# Designing a minibinder against a redoxin domain

The target is a redoxin domain-containing protein from Actinomycetes.

Target sequence: MAAGMLALAACGGSDPEPGGAAGADGGTDPPVDLSFTVPTVDGGEFAGTSLAGKPAVLWFWAPWCVTCVAEAPHVSALADDYAGQVTVVGVAGLDDSIENMQQFIDLTDIANFPQLADPDGVVWQRFEITEQSSFVILDEHGVVDQRGLLNPADLPAQLDRLVA

Starting binder sequence: SPAEQLKFVLENHPMRGEEEYRRILERPSGEDVIDFLREAAREMDPDELRRLKGLSREDFLDFLDRYAREGGPEVFEDFFARNR

Modelled complex:
Amino acid sequence: MAAGMLALAACGGSDPEPGGAAGADGGTDPPVDLSFTVPTVDGGEFAGTSLAGKPAVLWFWAPWCVTCVAEAPHVSALADDYAGQVTVVGVAGLDDSIENMQQFIDLTDIANFPQLADPDGVVWQRFEITEQSSFVILDEHGVVDQRGLLNPADLPAQLDRLVA
Amino acid sequence: SPAEQLKFVLENHPMRGEEEYRRILERPSGEDVIDFLREAAREMDPDELRRLKGLSREDFLDFLDRYAREGGPEVFEDFFARNR
């Protein structure tokens, strides 16, 4: 009974499942479908296709969100600092009141970049965002580079990489 | 102003209890939130701050300062025990 050396140490256990088959090369998601048009909070329109051609930052916020207020000056600065190089867009949601969205914009002084009105969550769902104070960073082809709860203070380093 | 900003968001979504503060302060942008709250509290009408939090400006600022330095459950427990 020389069973001490069980070759049943077939180490399937060290192997993560090959879940890298997502996208064309296993690590890359397909481009987001940008064929949408949505109103802006100030009464205009925004074409989703304008998010392509340059890297983009989408910032998802709600008018009742304390964290979003604290983030607002940093996102506003990104929009100014990367003007012409990165498209920066705010996406207001998780509230039915366009009036609340406009008041948030006025109080936080973020009218320097587009603010999308998404009370029905259509844009939020398209980018797979479920909570406020979330970011999506797209490369120039509309492929998600990063998504989630990010610190806007860290975004310049990421954006510099994408525009390089 | 920071005080007007804070008043606006809290009137639409009052923060109640330790867990809500924990979620806000522990997010990736938590240091910016601490700085914002500190600035807002210094400028906010004391009566409004009391209505929102049931506590003095000094106690709230002390909480933010302790949280920035120490963090953790004890800071929240102490804050909410004093502001019952």
């Amino acid at each position: 009974m020389a069973a001490g050396m069980l070759a049943l140490a077939a180490c399937g256990g060290s192997d993560p499942e090959p879940g890298g088959a997502a996208g064309a090369d296993g690590g890359t998601d397909p481009p987001v479908d940008l064929s949408f048009t949505v109103p802006t909070v100030d009464g205009g329109e925004f074409a989703g296709t304008s998010l392509a051609g340059k890297p983009a930052v989408l910032w998802f916020w709600a008018p009742w969100c304390v964290t979003c207020v604290a983030e607002a000056p940093h996102v506003s600065a990104l929009a100014d600092d990367y003007a012409g190089q990165v498209t920066v867009v705010g996406v207001a949601g998780l509230d039915d009141s366009i009036e609340n969205m406009q008041q948030f914009i006025d109080l936080t002084d973020i009218a320097n970049f587009p603010q999308l009105a998404d009370p029905d969550g259509v844009v939020w769902q398209r980018f797979e965002i479920t909570e406020q104070s979330s970011f999506v960073i797209l490369d120039e082809h509309g492929v998600v580079d990063q998504r989630g709860l990010l610190n806007p203070a860290d975004l310049p380093a990421q954006l510099d990489r994408l525009v390089a | 102003s920071p005080a007007e900003q804070l008043k606006f968001v809290l009137e639409n979504h009052p923060m109640r209890g330790e867990e809500e503060y924990r979620r806000i302060l522990e997010r990736p942008s938590g240091e910016d939130v601490i700085d914002f709250l500190r600035e807002a509290a210094r400028e906010m009408d004391p009566d409004e701050l009391r209505r929102l939090k049931g506590l003095s400006r000094e106690d709230f600022l002390d909480f933010l300062d302790r949280y920035a330095r120490e963090g953790g459950p004890e800071v929240f427990e102490d804050f909410f025990a004093r502001n019952r």

All structures and outcomes here are computational predictions, with no laboratory measurement behind them.

1. If you try N12R/M15I/S56D in the starting binder, what do you anticipate for binding? Result: A predicted improvement. In the binder's first helix, N12 only grazes target W64 and N100, whereas the longer arginine lies against W64 and hydrogen bonds to target N100 and Q103. In the following binder loop, I15 settles against target V66, which methionine hardly reaches. Binder loop position 56 has no lasting contact either way. The new contacts plausibly explain the gain, though no single replacement can take the credit. This mutant becomes the parent sequence, on which further replacements are made.

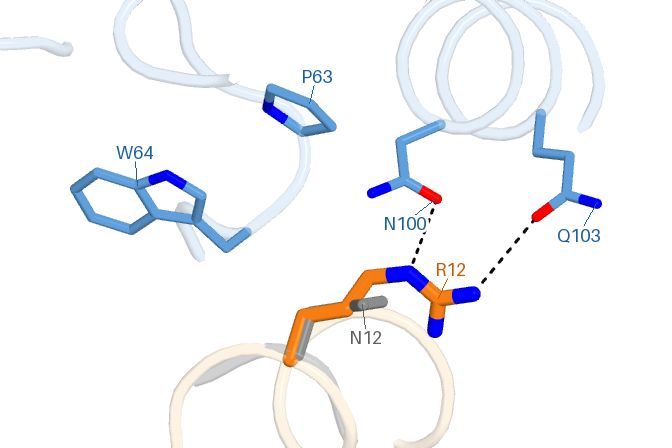
N12R is shown near target P63, W64, N100 and Q103, with the old side chain gray, the new one orange and target residues blue. Dashes in these pictures mark polar contacts in a single prediction; only those that persist from model to model count as bonds in the text.

2. Does R12Y give this binder better affinity than the parent sequence has? Result: No, far poorer predicted affinity. The mutant cannot be placed reliably on the target, so its contacts are unknown. Arginine offers a flexible stem to target W64 and a polar tip to target N100 and Q103, and a rigid, bulky ring probably fits that space badly. We keep binder R12.

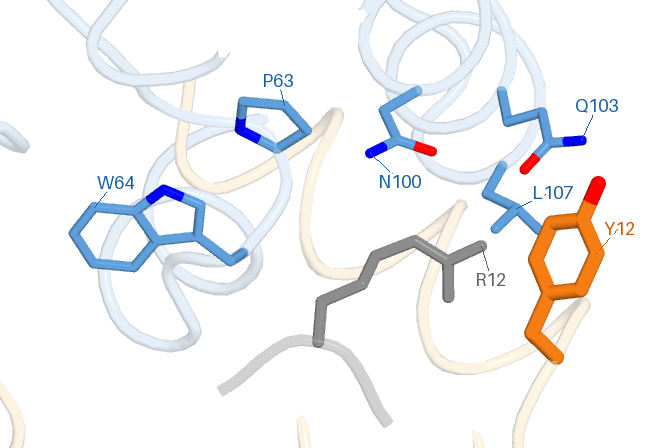
R12Y is overlaid on the parent's pose beside target W64, N100 and Q103.

3. What is your verdict on R27N: a help, a hindrance, or neither? Result: A large hindrance to predicted binding. From a binder loop, R27 forms a salt bridge with target E131, hydrogen bonds to target S133 and the Q132 backbone, and rests against target L149. With asparagine, no dependable arrangement of the complex emerges. A short, neutral side chain presumably lacks the reach and charge to pair with the target's glutamate. The parent sequence stands.

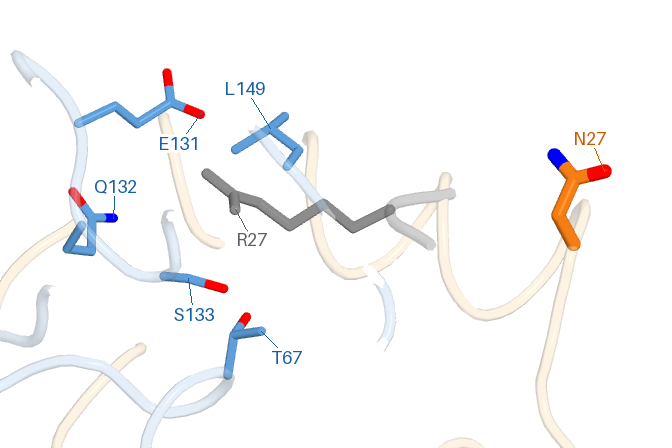
R27N is overlaid on the parent's pose near target E131, Q132, S133 and L149.

4. Suppose we make F8K: what would you expect? Result: A steep predicted decline. In the binder's first helix, F8 nestles among target P63, N100, Q103, F104 and L107, and without it the binder's placement becomes uncertain. The likely reason is that lysine removes a broad nonpolar face and brings a charge into a partly greasy site, where shedding water is costly. The phenylalanine stays.

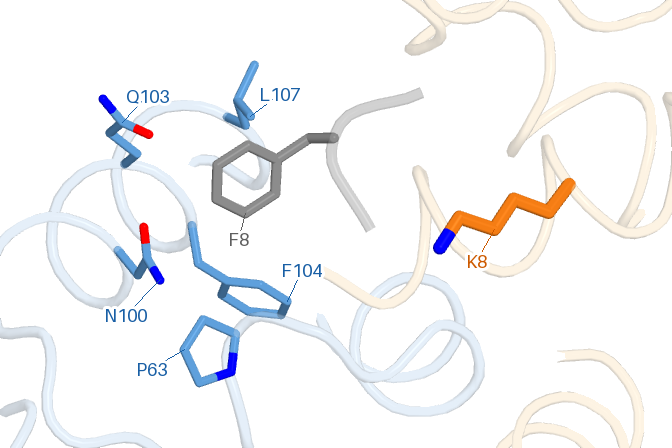
F8K is superimposed on the parent's pose among target P63, N100, Q103, F104 and L107.

5. Does S29R bind the target better than the parent sequence does? Result: No, its modelled affinity is much poorer. The small serine in this binder loop sits against target E71 and hydrogen bonds to it. Arginine might seem a natural partner for glutamate, yet it finds no stable contact. Nearby, binder R27 loses its links to target E131 and the Q132 backbone, and binder P28 leaves target L149. The larger side chain appears to unsettle the loop, and we retain serine.

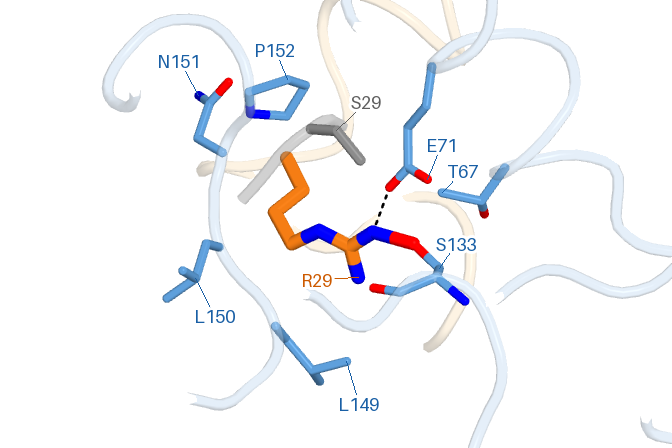
S29R is shown with target residues including E71, S133, L149 and N151.

6. How would you judge Q5M/F8M/L37Y: help, hindrance, or neither? Result: A major predicted hindrance. Binder M5 still touches target V69 and L107 and adds T108, but cannot make glutamine's hydrogen bond to the L107 backbone. Binder M8 keeps target Q103, F104 and L107 while giving up P63 and N100. In the binder's third helix, Y37 meets target V66 more fully than leucine does, while binder I15 loses its hold there. Any of these changes could contribute, and none is carried forward.

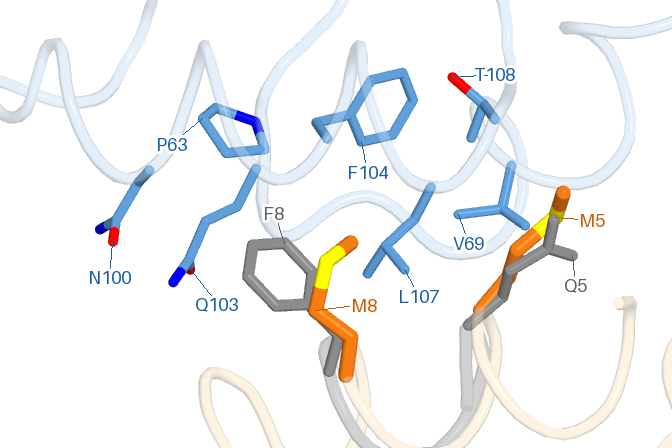
F8M and Q5M are shown with target residues including P63, V69, F104, L107 and T108.

7. What outcome would you anticipate from F8L/R12T/S29V? Result: A sharp decline in predicted binding, with no trustworthy placement on the target. At binder position 8, leucine offers less surface to the site around target F104. Threonine at binder position 12 probably falls short of target N100 and Q103, and valine at binder position 29 has no hydroxyl for target E71. We cannot separate these possible costs, and the parent sequence is unchanged.

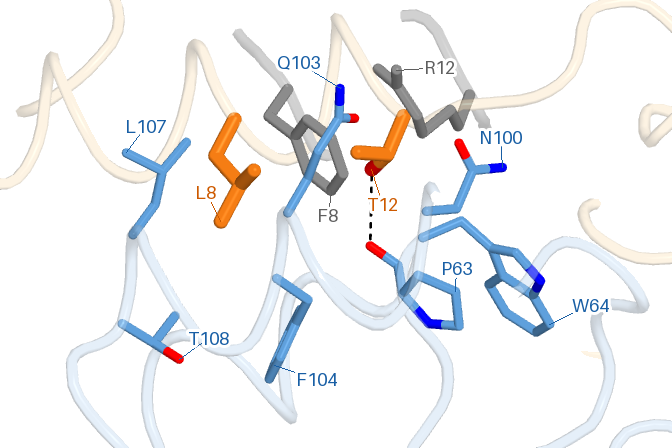
F8L and R12T appear with target residues including W64, N100, Q103, F104 and L107.

8. Does F36R improve on the affinity of the parent sequence? Result: No, the computed affinity is far poorer. From the binder's third helix, F36 covers target V66 and V69. The mutant yields no reliable complex to inspect, but those valines offer nothing to balance a charge, so arginine is probably a poor substitute for the hydrophobic ring. We keep binder F36.

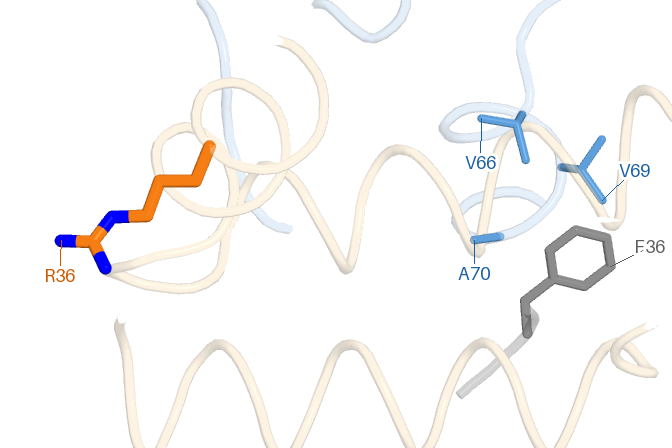
F36R is laid over the parent's pose beside target V66, V69 and A70.

9. Would you call L49F a help, a hindrance, or neither for binding? Result: A predicted help. Position 49 lies in the binder's fourth helix, and neither leucine nor phenylalanine makes sustained contact with the target. The larger ring might improve packing within the binder, but the interface contacts do not explain the gain. L49F joins the parent sequence.

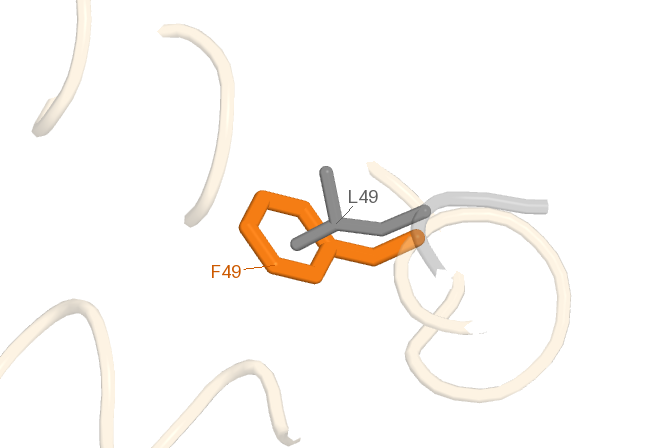
L49F is shown with no target residue close enough to draw.

10. If you try R27K, what do you expect to happen? Result: Essentially no change in predicted binding. Lysine in this binder loop preserves the salt bridge to target E131, while dropping arginine's hydrogen bonds to target Q132 and S133 and its contact with L149. Set beside R27N, this suggests that a long, positively charged side chain matters more than those extra interactions. The parent sequence keeps arginine.

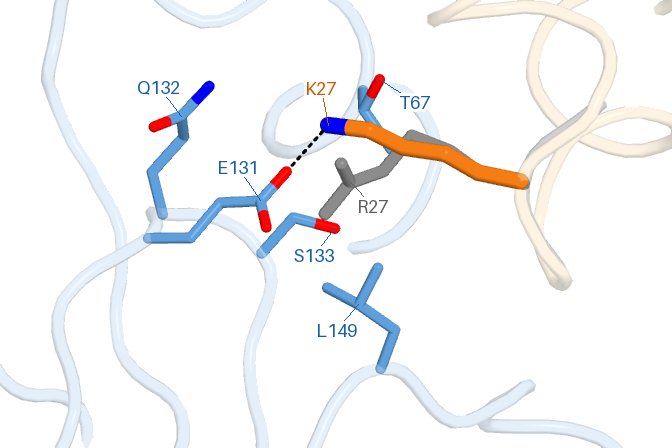
R27K is shown with target T67, E131, Q132, S133 and L149.

11. Does V9S give better affinity than the parent sequence has? Result: No, poorer predicted affinity. V9, in the binder's first helix, fits against target W64 and V66. Serine only skims these and the neighbouring target P63, C65 and V69. Binder R27 gains a contact with target T67, but that apparently does not repay the loss of snug nonpolar packing. Valine stays.

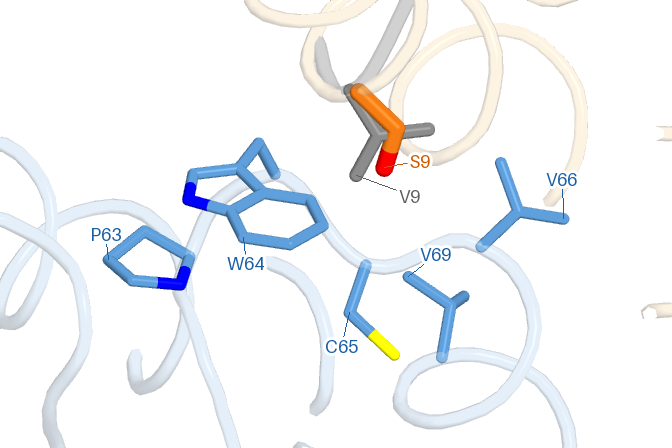
V9S is shown beside target P63, W64, C65, V66 and V69.

12. What is your verdict on R51E: does it help, hinder, or do neither? Result: Neither, really, in the prediction. This replacement reverses a charge in the binder's fourth helix, but neither side chain engages the target consistently, which may be why the reversal is tolerated. It is not carried forward.

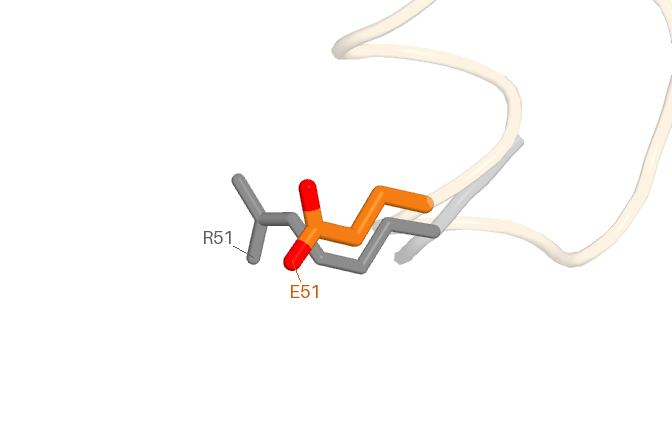
R51E is shown without target residues, as none lies close enough.

13. And what would you anticipate from L55F? Result: Predicted binding is about the same. This binder loop position has no persistent target contact with either residue. The same chemical exchange helps at binder position 49, so its value seems to depend on the local surroundings. We keep binder L55.

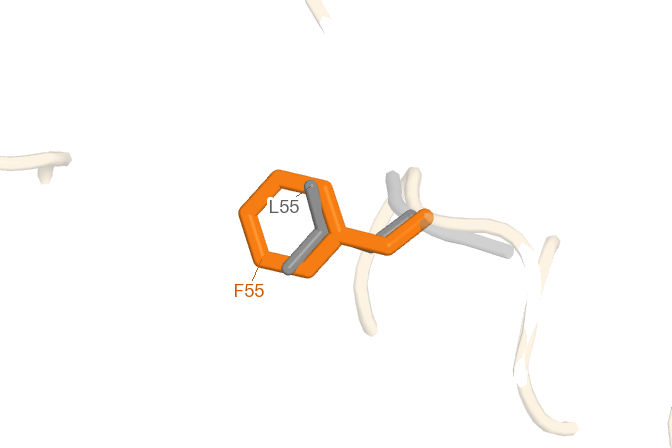
L55F appears in close-up, with no target residue in drawing range.

14. Does V9Y/I15L/R27S hold the target more tightly than the parent sequence does? Result: No, it is predicted to bind far more weakly. Binder Y9 keeps target W64 and V66 and adds C65. Binder L15 only brushes target V66, which binder I24 now contacts. Binder S27 merely grazes target T67, losing the salt bridge to E131 and the neighbouring hydrogen bonds. Meanwhile, binder F8 parts from target P63, N100 and F104, suggesting that the first helix shifts. The blame cannot be assigned to one replacement, and all are set aside.

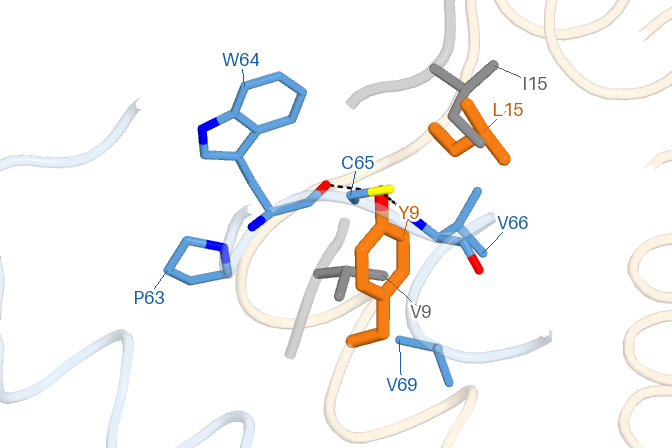
V9Y and I15L are shown with target P63, W64, C65, V66 and V69.

15. Is S1G/E31K/N83Q a help, a hindrance, or neither? Result: Neither, as far as modelled binding goes. Binder positions 1 and 83 lie at the chain's ends and position 31 in its third helix, all without steady contact before or after. Binder E4 picks up a contact with target L107, to no evident benefit. The parent sequence stays as it is.

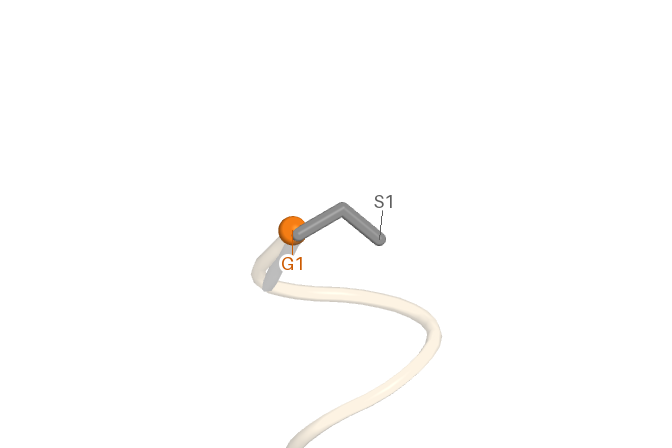
S1G is shown with no target residue near enough to include.

16. If we introduce K53S, what do you foresee for binding? Result: A predicted improvement. Neither residue at this position in the binder's fourth helix stays in touch with the target. Elsewhere, binder R27 gains contact with target T67 and loses a hydrogen bond to the backbone of target S133. That exchange does not clearly account for the gain, which may be indirect. K53S enters the parent sequence.

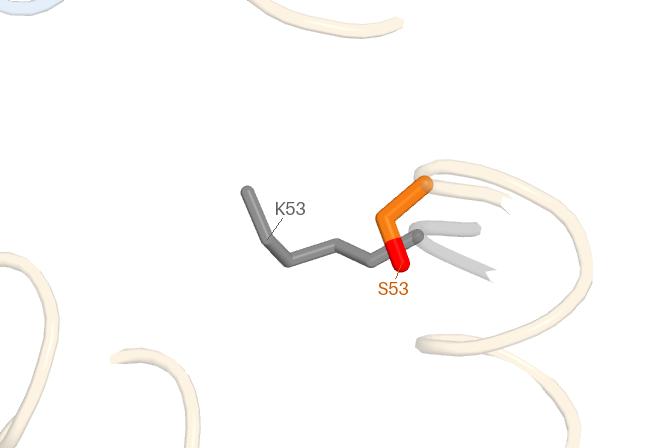
K53S appears in close-up, with the target too distant to draw.

17. Does H13M offer better affinity than this parent sequence? Result: No, about equal predicted affinity. In the loop after the binder's first helix, histidine and methionine both lean against target W64. A side chain that covers part of the tryptophan seems sufficient, whether or not it has a ring. We retain histidine.

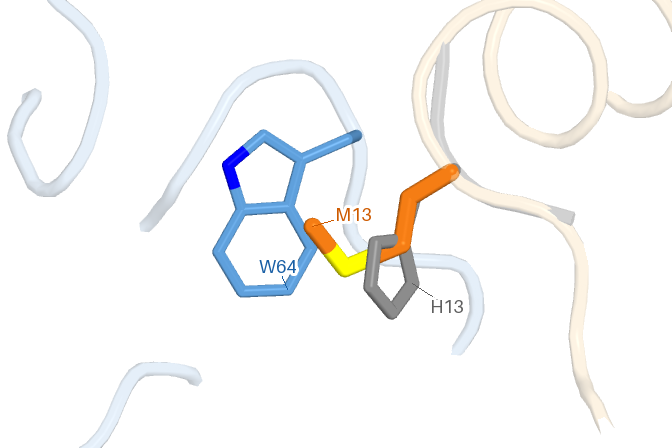
H13M is shown next to target W64.

18. How do you judge R12K: a help, a hindrance, or neither? Result: Neither, by prediction. Binder K12 still lies along target W64 and hydrogen bonds to target N100, which it also presses against, although the bond to target Q103 disappears. Unlike tyrosine, lysine shares arginine's flexible stem and positive tip, which probably explains why it can substitute. Arginine remains.

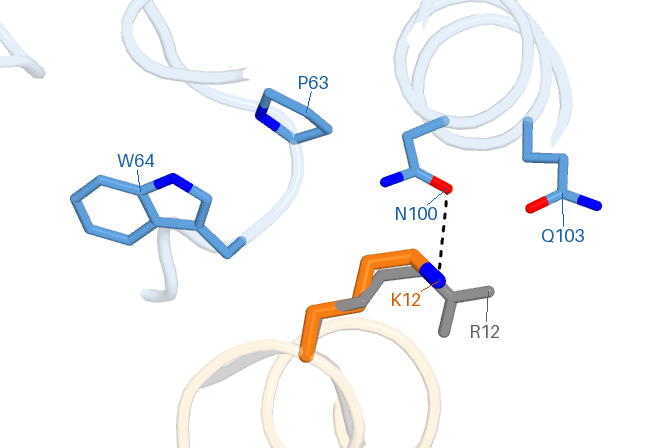
R12K is shown with target P63, W64, N100 and Q103.

The best design overall carries N12R/M15I/L49F/K53S/S56D. It is predicted to bind far better than the starting binder, and its interface is modelled with confidence.

Final binder sequence: SPAEQLKFVLERHPIRGEEEYRRILERPSGEDVIDFLREAAREMDPDEFRRLSGLDREDFLDFLDRYAREGGPEVFEDFFARNR

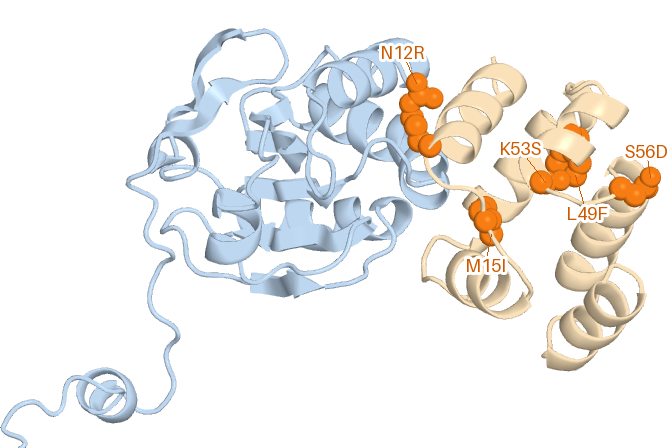
The whole final complex is shown with the target pale blue, the binder pale orange and side chains that differ from the start as orange spheres.

So what does this target want from a binder? The predictions favor hydrophobic cover for its nonpolar surface. An aromatic ring at binder position 8 suits the site around target P63, F104 and L107, and another at binder position 36 covers target V66 and V69. Compact, nonpolar binder V9 meets target W64 and V66, with binder I15 and L37 also gathering around that valine. Histidine or methionine serves at binder position 13.

Around this surface, the predictions favor long, positive side chains at two binder positions: 12, beside target W64 and N100, and 27, opposite target E131. Arginine and lysine do about equally well at both. Binder position 29 suits a small hydrogen-bonding residue facing target E71. The modelled interface also includes hydrogen bonds from binder Q5 to the target L107 backbone, from the binder P28 backbone to target N151, and from binder D32 to target H74, while binder V33 rests on target T67 and A70. None of these four binder residues is tested alone.

The predictions argue against putting charge at binder positions 8 or 36, serine at 9, tyrosine at 12, a short neutral residue at 27, or bulky arginine at 29. They also favor binder F49 and S53, for reasons the contacts leave open, so positions away from the interface deserve attention too.